# Designing a minibinder against a DUF2521 family protein

The target is a DUF2521 family protein from Bacillaceae.

Target sequence: MGVIFTFKEKRRQKQMIFEKRALRELSLESLRASISRFLKEQPIKNRSIESIMEDYFLESAIESYLLGARYSKFSYYGEQVDAIRNRSLEEEKHLVNHLYHYFYFAGGLEDAANKQEVIYEKCKGFVETWWREGFHKGERRYKLRLIR

Starting binder sequence: QSRYDRLYRLFKDSWKAMKKNKEEGKKLLEEFEAVAASPDATLSKLLEIFQKFLEIDADDDDDDDDDDDD

Predicted complex (target, then binder):
Amino acid sequence: MGVIFTFKEKRRQKQMIFEKRALRELSLESLRASISRFLKEQPIKNRSIESIMEDYFLESAIESYLLGARYSKFSYYGEQVDAIRNRSLEEEKHLVNHLYHYFYFAGGLEDAANKQEVIYEKCKGFVETWWREGFHKGERRYKLRLIR
Amino acid sequence: QSRYDRLYRLFKDSWKAMKKNKEEGKKLLEEFEAVAASPDATLSKLLEIFQKFLEIDADDDDDDDDDDDD
Repeated sequence: MGVIFTFKEKRRQKQMIFEKRALRELSLESLRASISRFLKEQPIKNRSIESIMEDYFLESAIESYLLGARYSKFSYYGEQVDAIRNRSLEEEKHLVNHLYHYFYFAGGLEDAANKQEVIYEKCKGFVETWWREGFHKGERRYKLRLIR
Repeated sequence: QSRYDRLYRLFKDSWKAMKKNKEEGKKLLEEFEAVAASPDATLSKLLEIFQKFLEIDADDDDDDDDDDDD
């Protein structure tokens, strides 16, 4: 039983526990409302794929939420949230680009050529919203642990 | 390849680590697997099942709050 094996197993267990606790605090009702609001503001052309599109938005929100929660530990070390967000910037950009690609292409929006920047900014805002929600939930949990 | 793999792996690992209510947790995991295999699977349905599981797996929070040792 090597030290490297024990270290990797301990990190995997800590990651599992952290993600489990973050998802326990995730409001599925708020998440569904957020997706519904986005799709009402940016309607997709083909309504037969709305369920699949909702799944992509759910996945994106969950990944963004977990990303923000993972970075909330740096608030415990005294960093300001905007500096912390810079640490996750490339990971957030990946999430934004992934969501934008699926929404724009699968939603049949390529015919709305003059809306690309607006749609991208809306996807960016959606990812940021859920990143901040995960961050705040994680930050509050760390603060409560410090008090108790 | 299933887009649900991350959630499924988390569910399975959480169930394996579960101390109490393990039989009830297994039933929820089996429900998750059955829904995931169905043609009308959605992440929304799967997340609902996982959140029911999280409600019965609530007593693990205290011992592992020290989750960032580096």

All structures and binding effects described here are computational predictions, not experimental observations.

## Candidate 1: D70N

D70, the binder's last residue, has no stable contact with the target. D70N, which removes its side-chain charge, is predicted to leave binding about the same. The asparagine also finds no partner, so the charge seems to matter little here. The starting design remains the baseline.

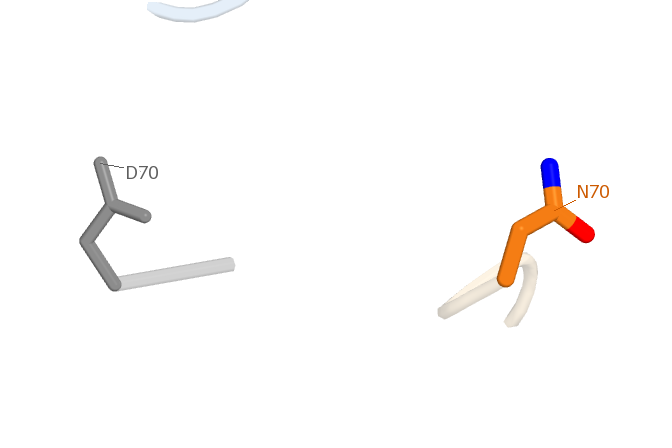
D70N, with the old binder overlaid on the new pose, in a scheme of gray for the old side chain, orange for the new and blue for target residues, none of which is near enough to appear. Throughout, dashed lines are the polar contacts of just the one model drawn; the description keeps to bonds found in a majority of the models.

## Candidate 2: D61E

D61, in the binder's acidic tail, forms a salt bridge with target R24. Lengthening it to glutamate is predicted to be neutral. E61 keeps the charge but makes no lasting contact, suggesting that this bridge is dispensable. The baseline is unchanged.

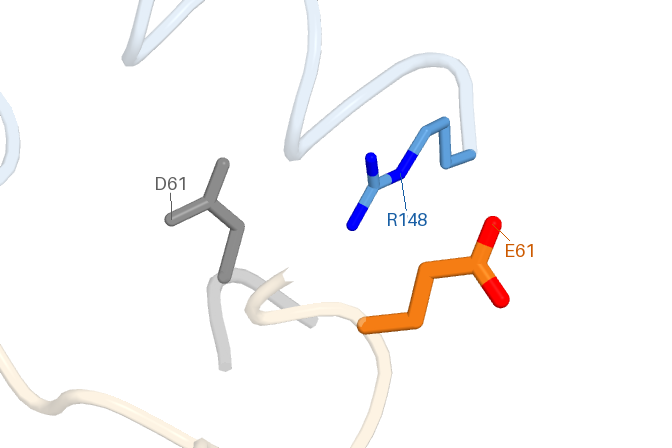
D61E and target R148, with the old binder overlaid on the new pose.

## Candidate 3: D68A

D68 is another tail residue without a regular partner on the target. With D68A, predicted binding moves neither up nor down. The alanine only grazes target K14, probably too lightly to matter, and is not kept.

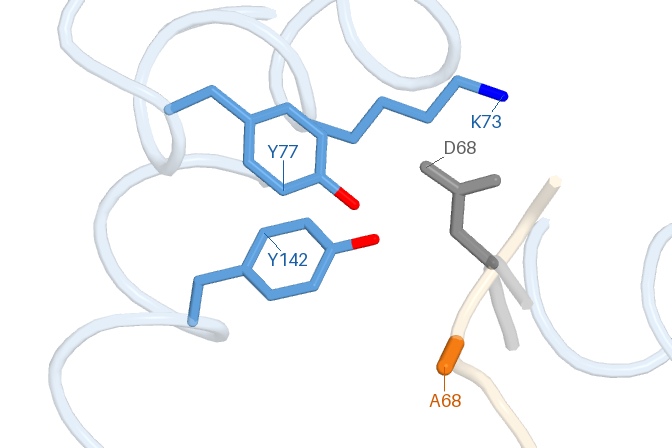
D68A with target K73, Y77 and Y142.

## Candidate 4: D67I

The neighboring binder residue, D67, also lacks a persistent contact. After D67I, the computed affinity is about the same. Isoleucine brushes target R145, but a hydrophobic side chain helps mainly when buried, and this one apparently finds little cover. The baseline stands.

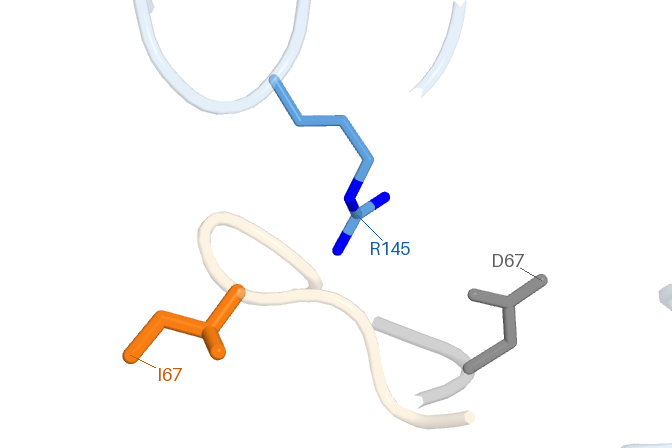
D67I with target R145.

## Candidate 5: L54Y

L54, in binder helix 3, packs against target K20, L23 and R24. Carrying L54Y, the design is predicted to be a far weaker binder than the baseline. Tyrosine still meets K20 and R24 but loses L23, and binder Q51 loses its hydrogen bond to the L23 backbone. Binder R6 also ends up near the like-charged target R70. The large ring probably fits poorly and shifts the binder, so leucine stays.

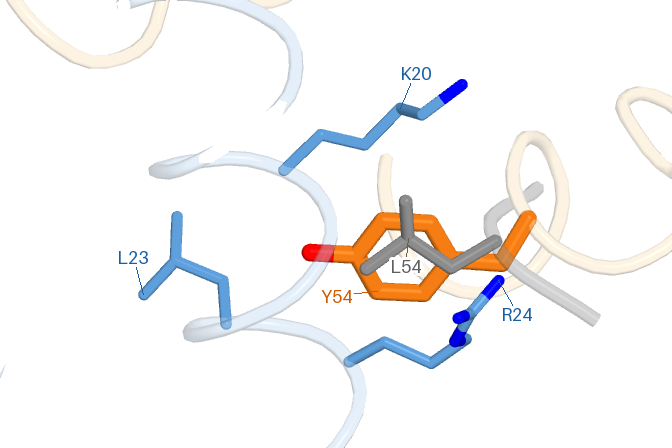
L54Y with target K20, L23 and R24.

## Candidate 6: Y4N

Y4, in binder helix 1, hydrogen-bonds to target D55. Y4N makes no appreciable difference to modelled binding. The shorter asparagine holds no contact with the target, which implies that the tyrosine's bond contributes little. The mutation is set aside.

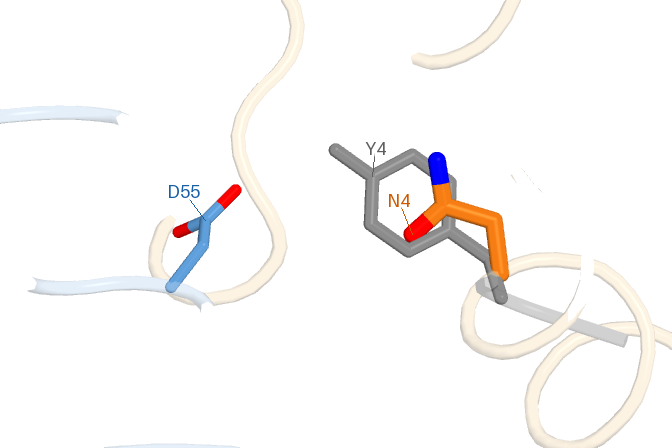
Y4N with target D55.

## Candidate 7: Y4R

Y4R replaces the same tyrosine, and its hydrogen bond to target D55, with a long, positively charged side chain. This mutation is predicted to benefit binding. R4 forms a salt bridge with D55, while neighboring binder R3 gains a salt bridge to target E19 and packs against E59 and I62. Since asparagine changed little, the gain likely comes from arginine's charge and reach, which may seat helix 1 better on this acidic surface. The Y4R design becomes the baseline.

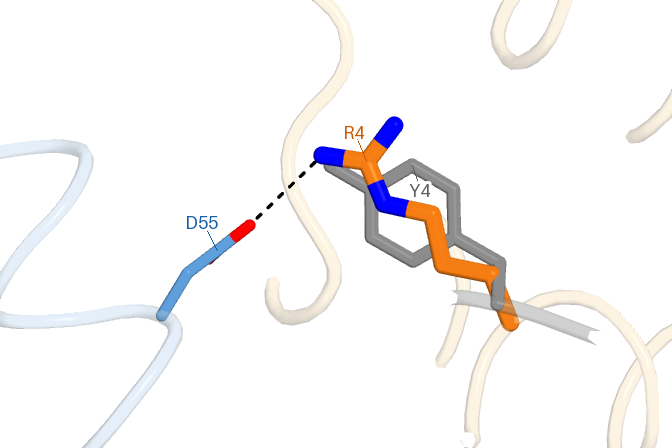
Y4R with target D55.

## Candidate 8: L47F

L47, in binder helix 3, lies in light contact with target L26, L28 and I62. L47F leaves predicted binding level with the baseline. Phenylalanine packs more fully against these residues and reaches target L23, but binder R3 loses its bridge to target E19. The hydrophobic patch evidently has room for a ring, though any gain may be offset. Leucine is retained.

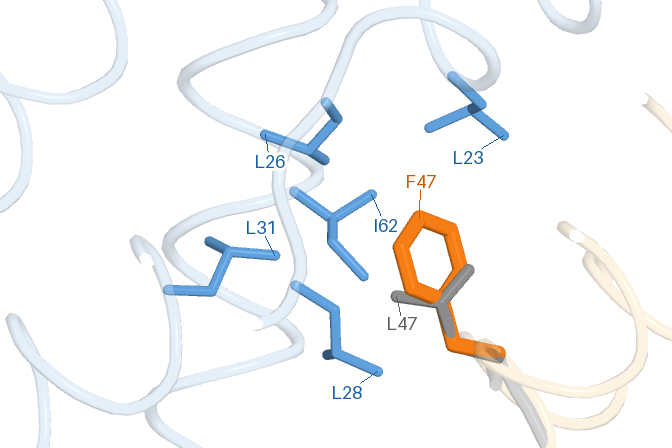
L47F with target L23, L26, L28, L31 and I62.

## Candidate 9: L7I

L7, in binder helix 1, makes only a glancing contact with target L23. After L7I, the expected affinity is essentially unchanged. The isomer touches L23 just as lightly, so moving the side-chain branch appears to offer nothing. The baseline keeps L7.

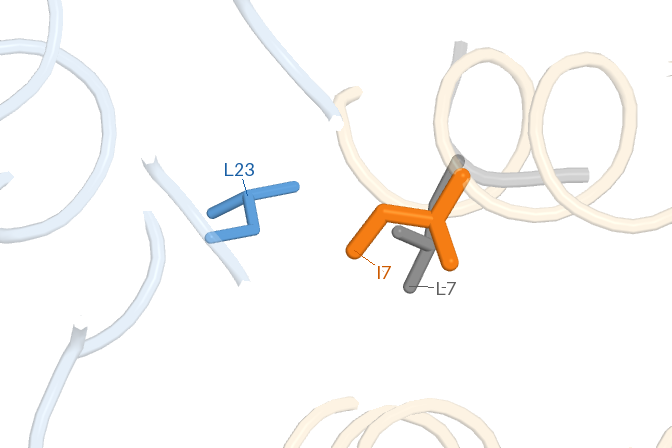
L7I with target L23.

## Candidate 10: Q51E

Q51, in binder helix 3, hydrogen-bonds to the backbone of target L23 and L26. Carrying Q51E, the design is predicted to bind much like the baseline. Glutamate cannot donate hydrogen bonds as the amide does, and it bonds to the backbone of target L28 instead. Binder L54 loses its packing on target L23, while binder E48 gains packing on target R32. These changes may roughly cancel, and Q51 stays.

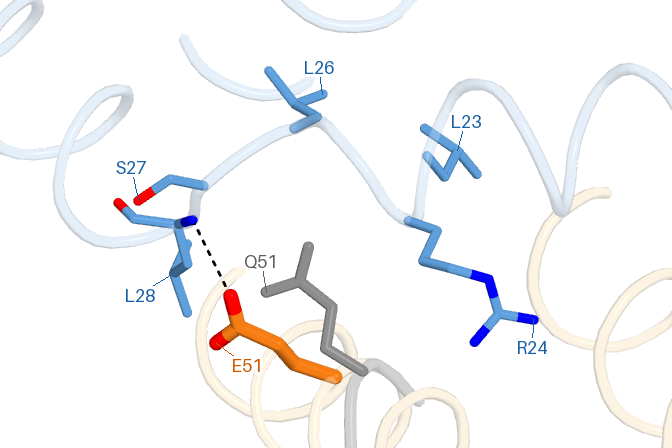
Q51E with target L23, R24, L26, S27 and L28.

## Candidate 11: R6L

R6, in binder helix 1, forms salt bridges with target E19 and E63. R6L makes the design bind no differently in the model, although leucine has no sustained contact with the target. Binder R3 lies by the same acidic patch and may make R6 redundant. The mutation is not adopted.

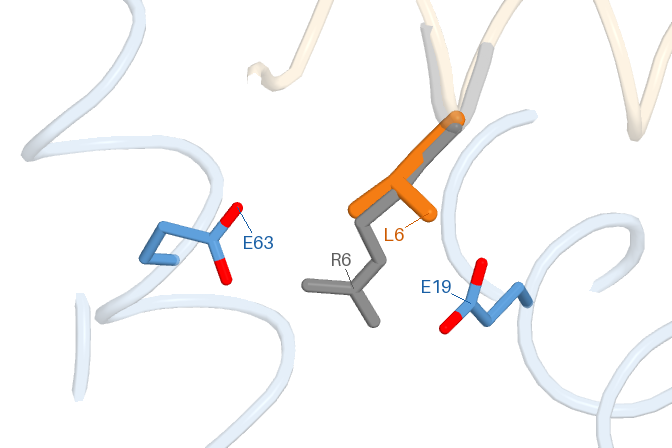
R6L with target E19 and E63.

## Candidate 12: L54F

L54F puts a ring without tyrosine's hydroxyl in place of the leucine that rests on target K20, L23 and R24. It is predicted to be detrimental to binding. Phenylalanine keeps these partners, but binder D57 loses its backbone hydrogen bond to R24. Both aromatic substitutions fare worse than leucine, which points to ring size or shape as the problem, with the hydroxyl perhaps aggravating it. L54 remains.

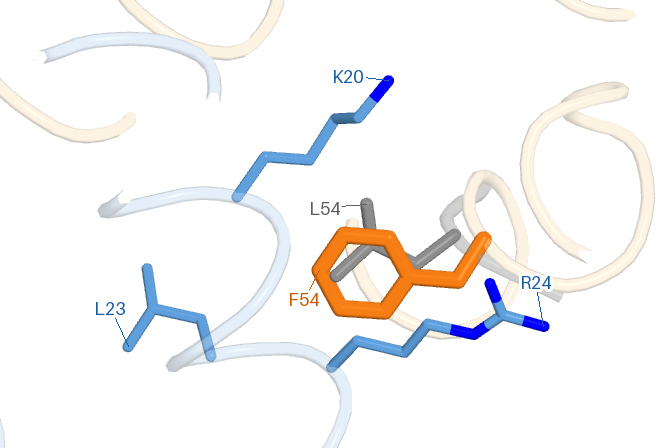
L54F with target K20, L23 and R24.

## Candidate 13: L10N

L10, in binder helix 1, packs against target M16, E19 and K20. With L10N, predicted binding goes up. Asparagine still packs on M16 and K20 and adds a hydrogen bond to the M16 backbone, while binder S14 gains one to K20. A small amide probably suits this partly polar surface because it supplies hydrogen bonding as well as contact. The Y4R/L10N design becomes the baseline.

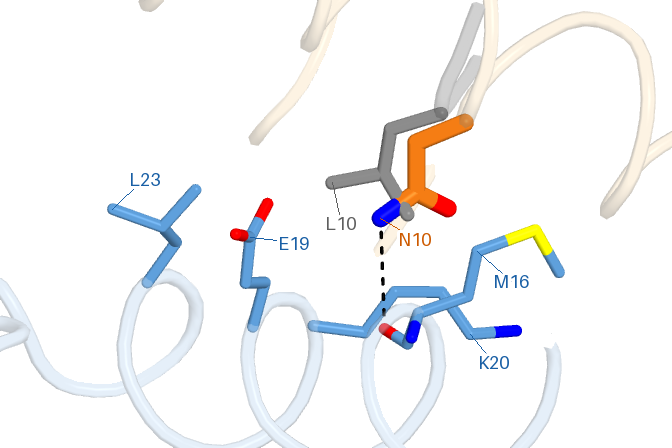
L10N with target M16, E19, K20 and L23.

## Candidate 14: R3H

Binder R3, in helix 1, now forms salt bridges with target E19 and E63, makes a backbone hydrogen bond with E59, and packs on E59 and I62. After R3H, the computed affinity is much lower. Histidine packs on E59 and E63 and hydrogen-bonds to E63, but the position's other interactions disappear, as does the bond from binder N10 to the target M16 backbone. Binder R6 and N10 pick up target E19, evidently without compensating. Shorter and mostly uncharged, histidine likely cannot span the acidic patch. R3 is kept.

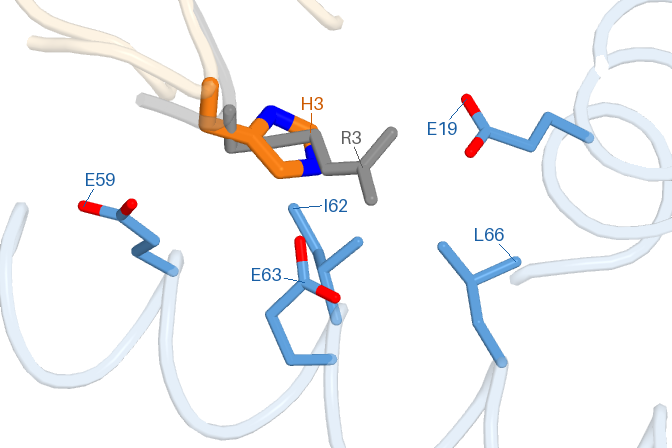
R3H with target E19, E59, I62, E63 and L66.

## Candidate 15: E48G

E48, in binder helix 3, packs on target L28 and forms a salt bridge with R32. Carrying E48G, the binder is expected to be about as strong as the baseline. Glycine retains only a faint contact with L28, so the glutamate's interactions appear to add little, perhaps because they are exposed to solvent. The baseline is unchanged.

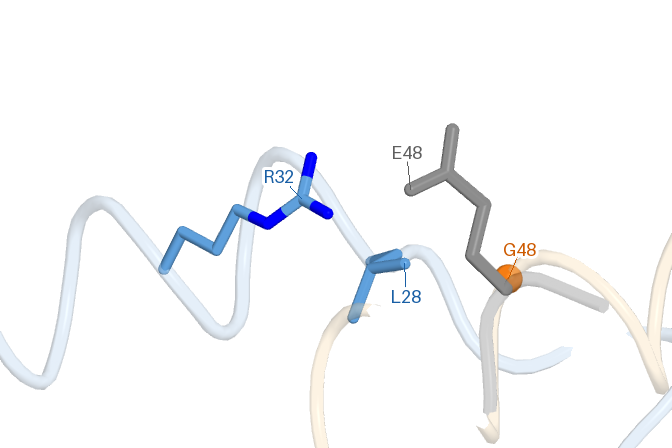
E48G with target L28 and R32.

## Candidate 16: S44E

S44, one turn earlier in binder helix 3, hydrogen-bonds to target R32. S44E makes no clear difference to predicted binding. E44 packs against R32 and forms a salt bridge with it, but binder E48 loses its own bridge, and binder D57 loses its backbone bond to target R24. The new ion pair seems merely to replace the old one, and serine stays.

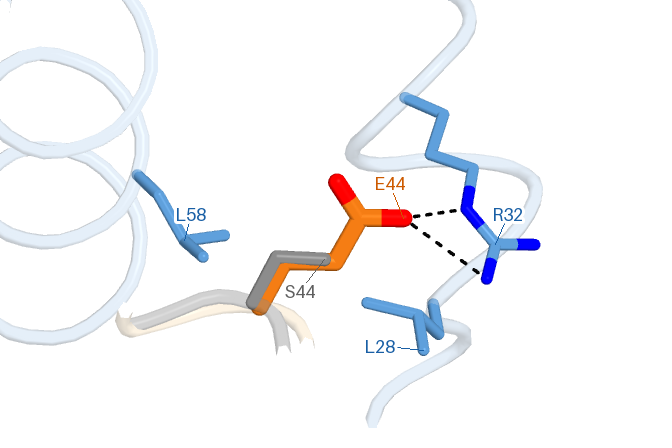
S44E with target L28, R32 and L58.

## Candidate 17: D62A

D62, in the binder's tail, has no consistent contact with the target. D62A is predicted to be neutral. Alanine is equally unengaged, as might be expected in a flexible segment, and is not carried forward.

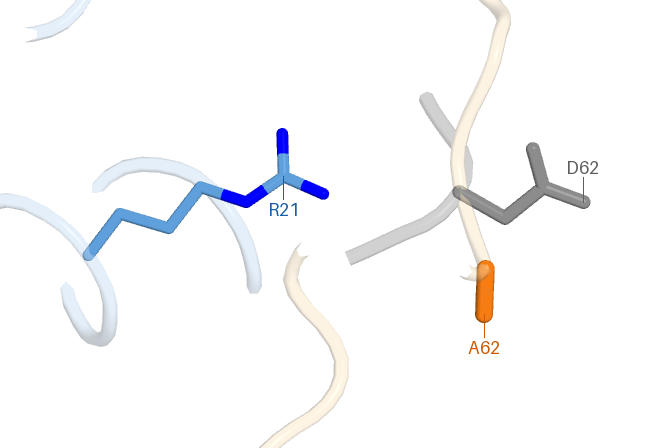
D62A with target R21.

## What the target favors

The best design is Y4R/L10N. It has a confidently modelled interface and is predicted to bind far better than the starting design.

Final binder sequence: QSRRDRLYRNFKDSWKAMKKNKEEGKKLLEEFEAVAASPDATLSKLLEIFQKFLEIDADDDDDDDDDDDD

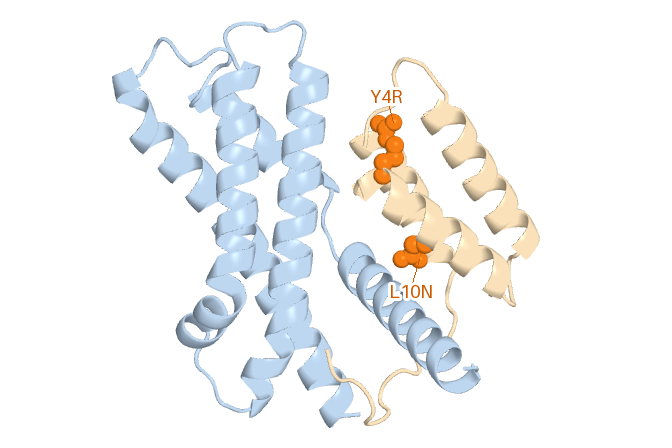
The final complex, with the target in pale blue, the binder in pale orange and the side chains that differ from the start as orange spheres.

On binder helix 1, the predictions favor long, positive side chains facing the target's acidic residues: R3 against E19, E59 and E63, and R4 against D55. Histidine at position 3 is very costly, whereas R6 is replaceable. Binder position 10 favors asparagine over leucine, apparently because it can both pack against target M16 and K20 and bond to the M16 backbone.

On binder helix 3, the predictions favor a compact aliphatic side chain at position 54, against target K20, L23 and R24. Aromatic rings are best avoided there, especially tyrosine. Binder position 47 accepts leucine or phenylalanine, and position 51 accepts glutamine or glutamate, both of which bond to the target backbone. Binder L43, packed on target L58, E59 and I62, also contributes contacts, as do binder D13 and D57 through salt bridges to target R12 and K20, respectively, but these positions remain untested.

The tested changes around target R32 and in the binder's acidic tail bring no predicted gain. An added salt bridge or hydrophobic group seems worth little when it only displaces another contact or finds no snug place on the target.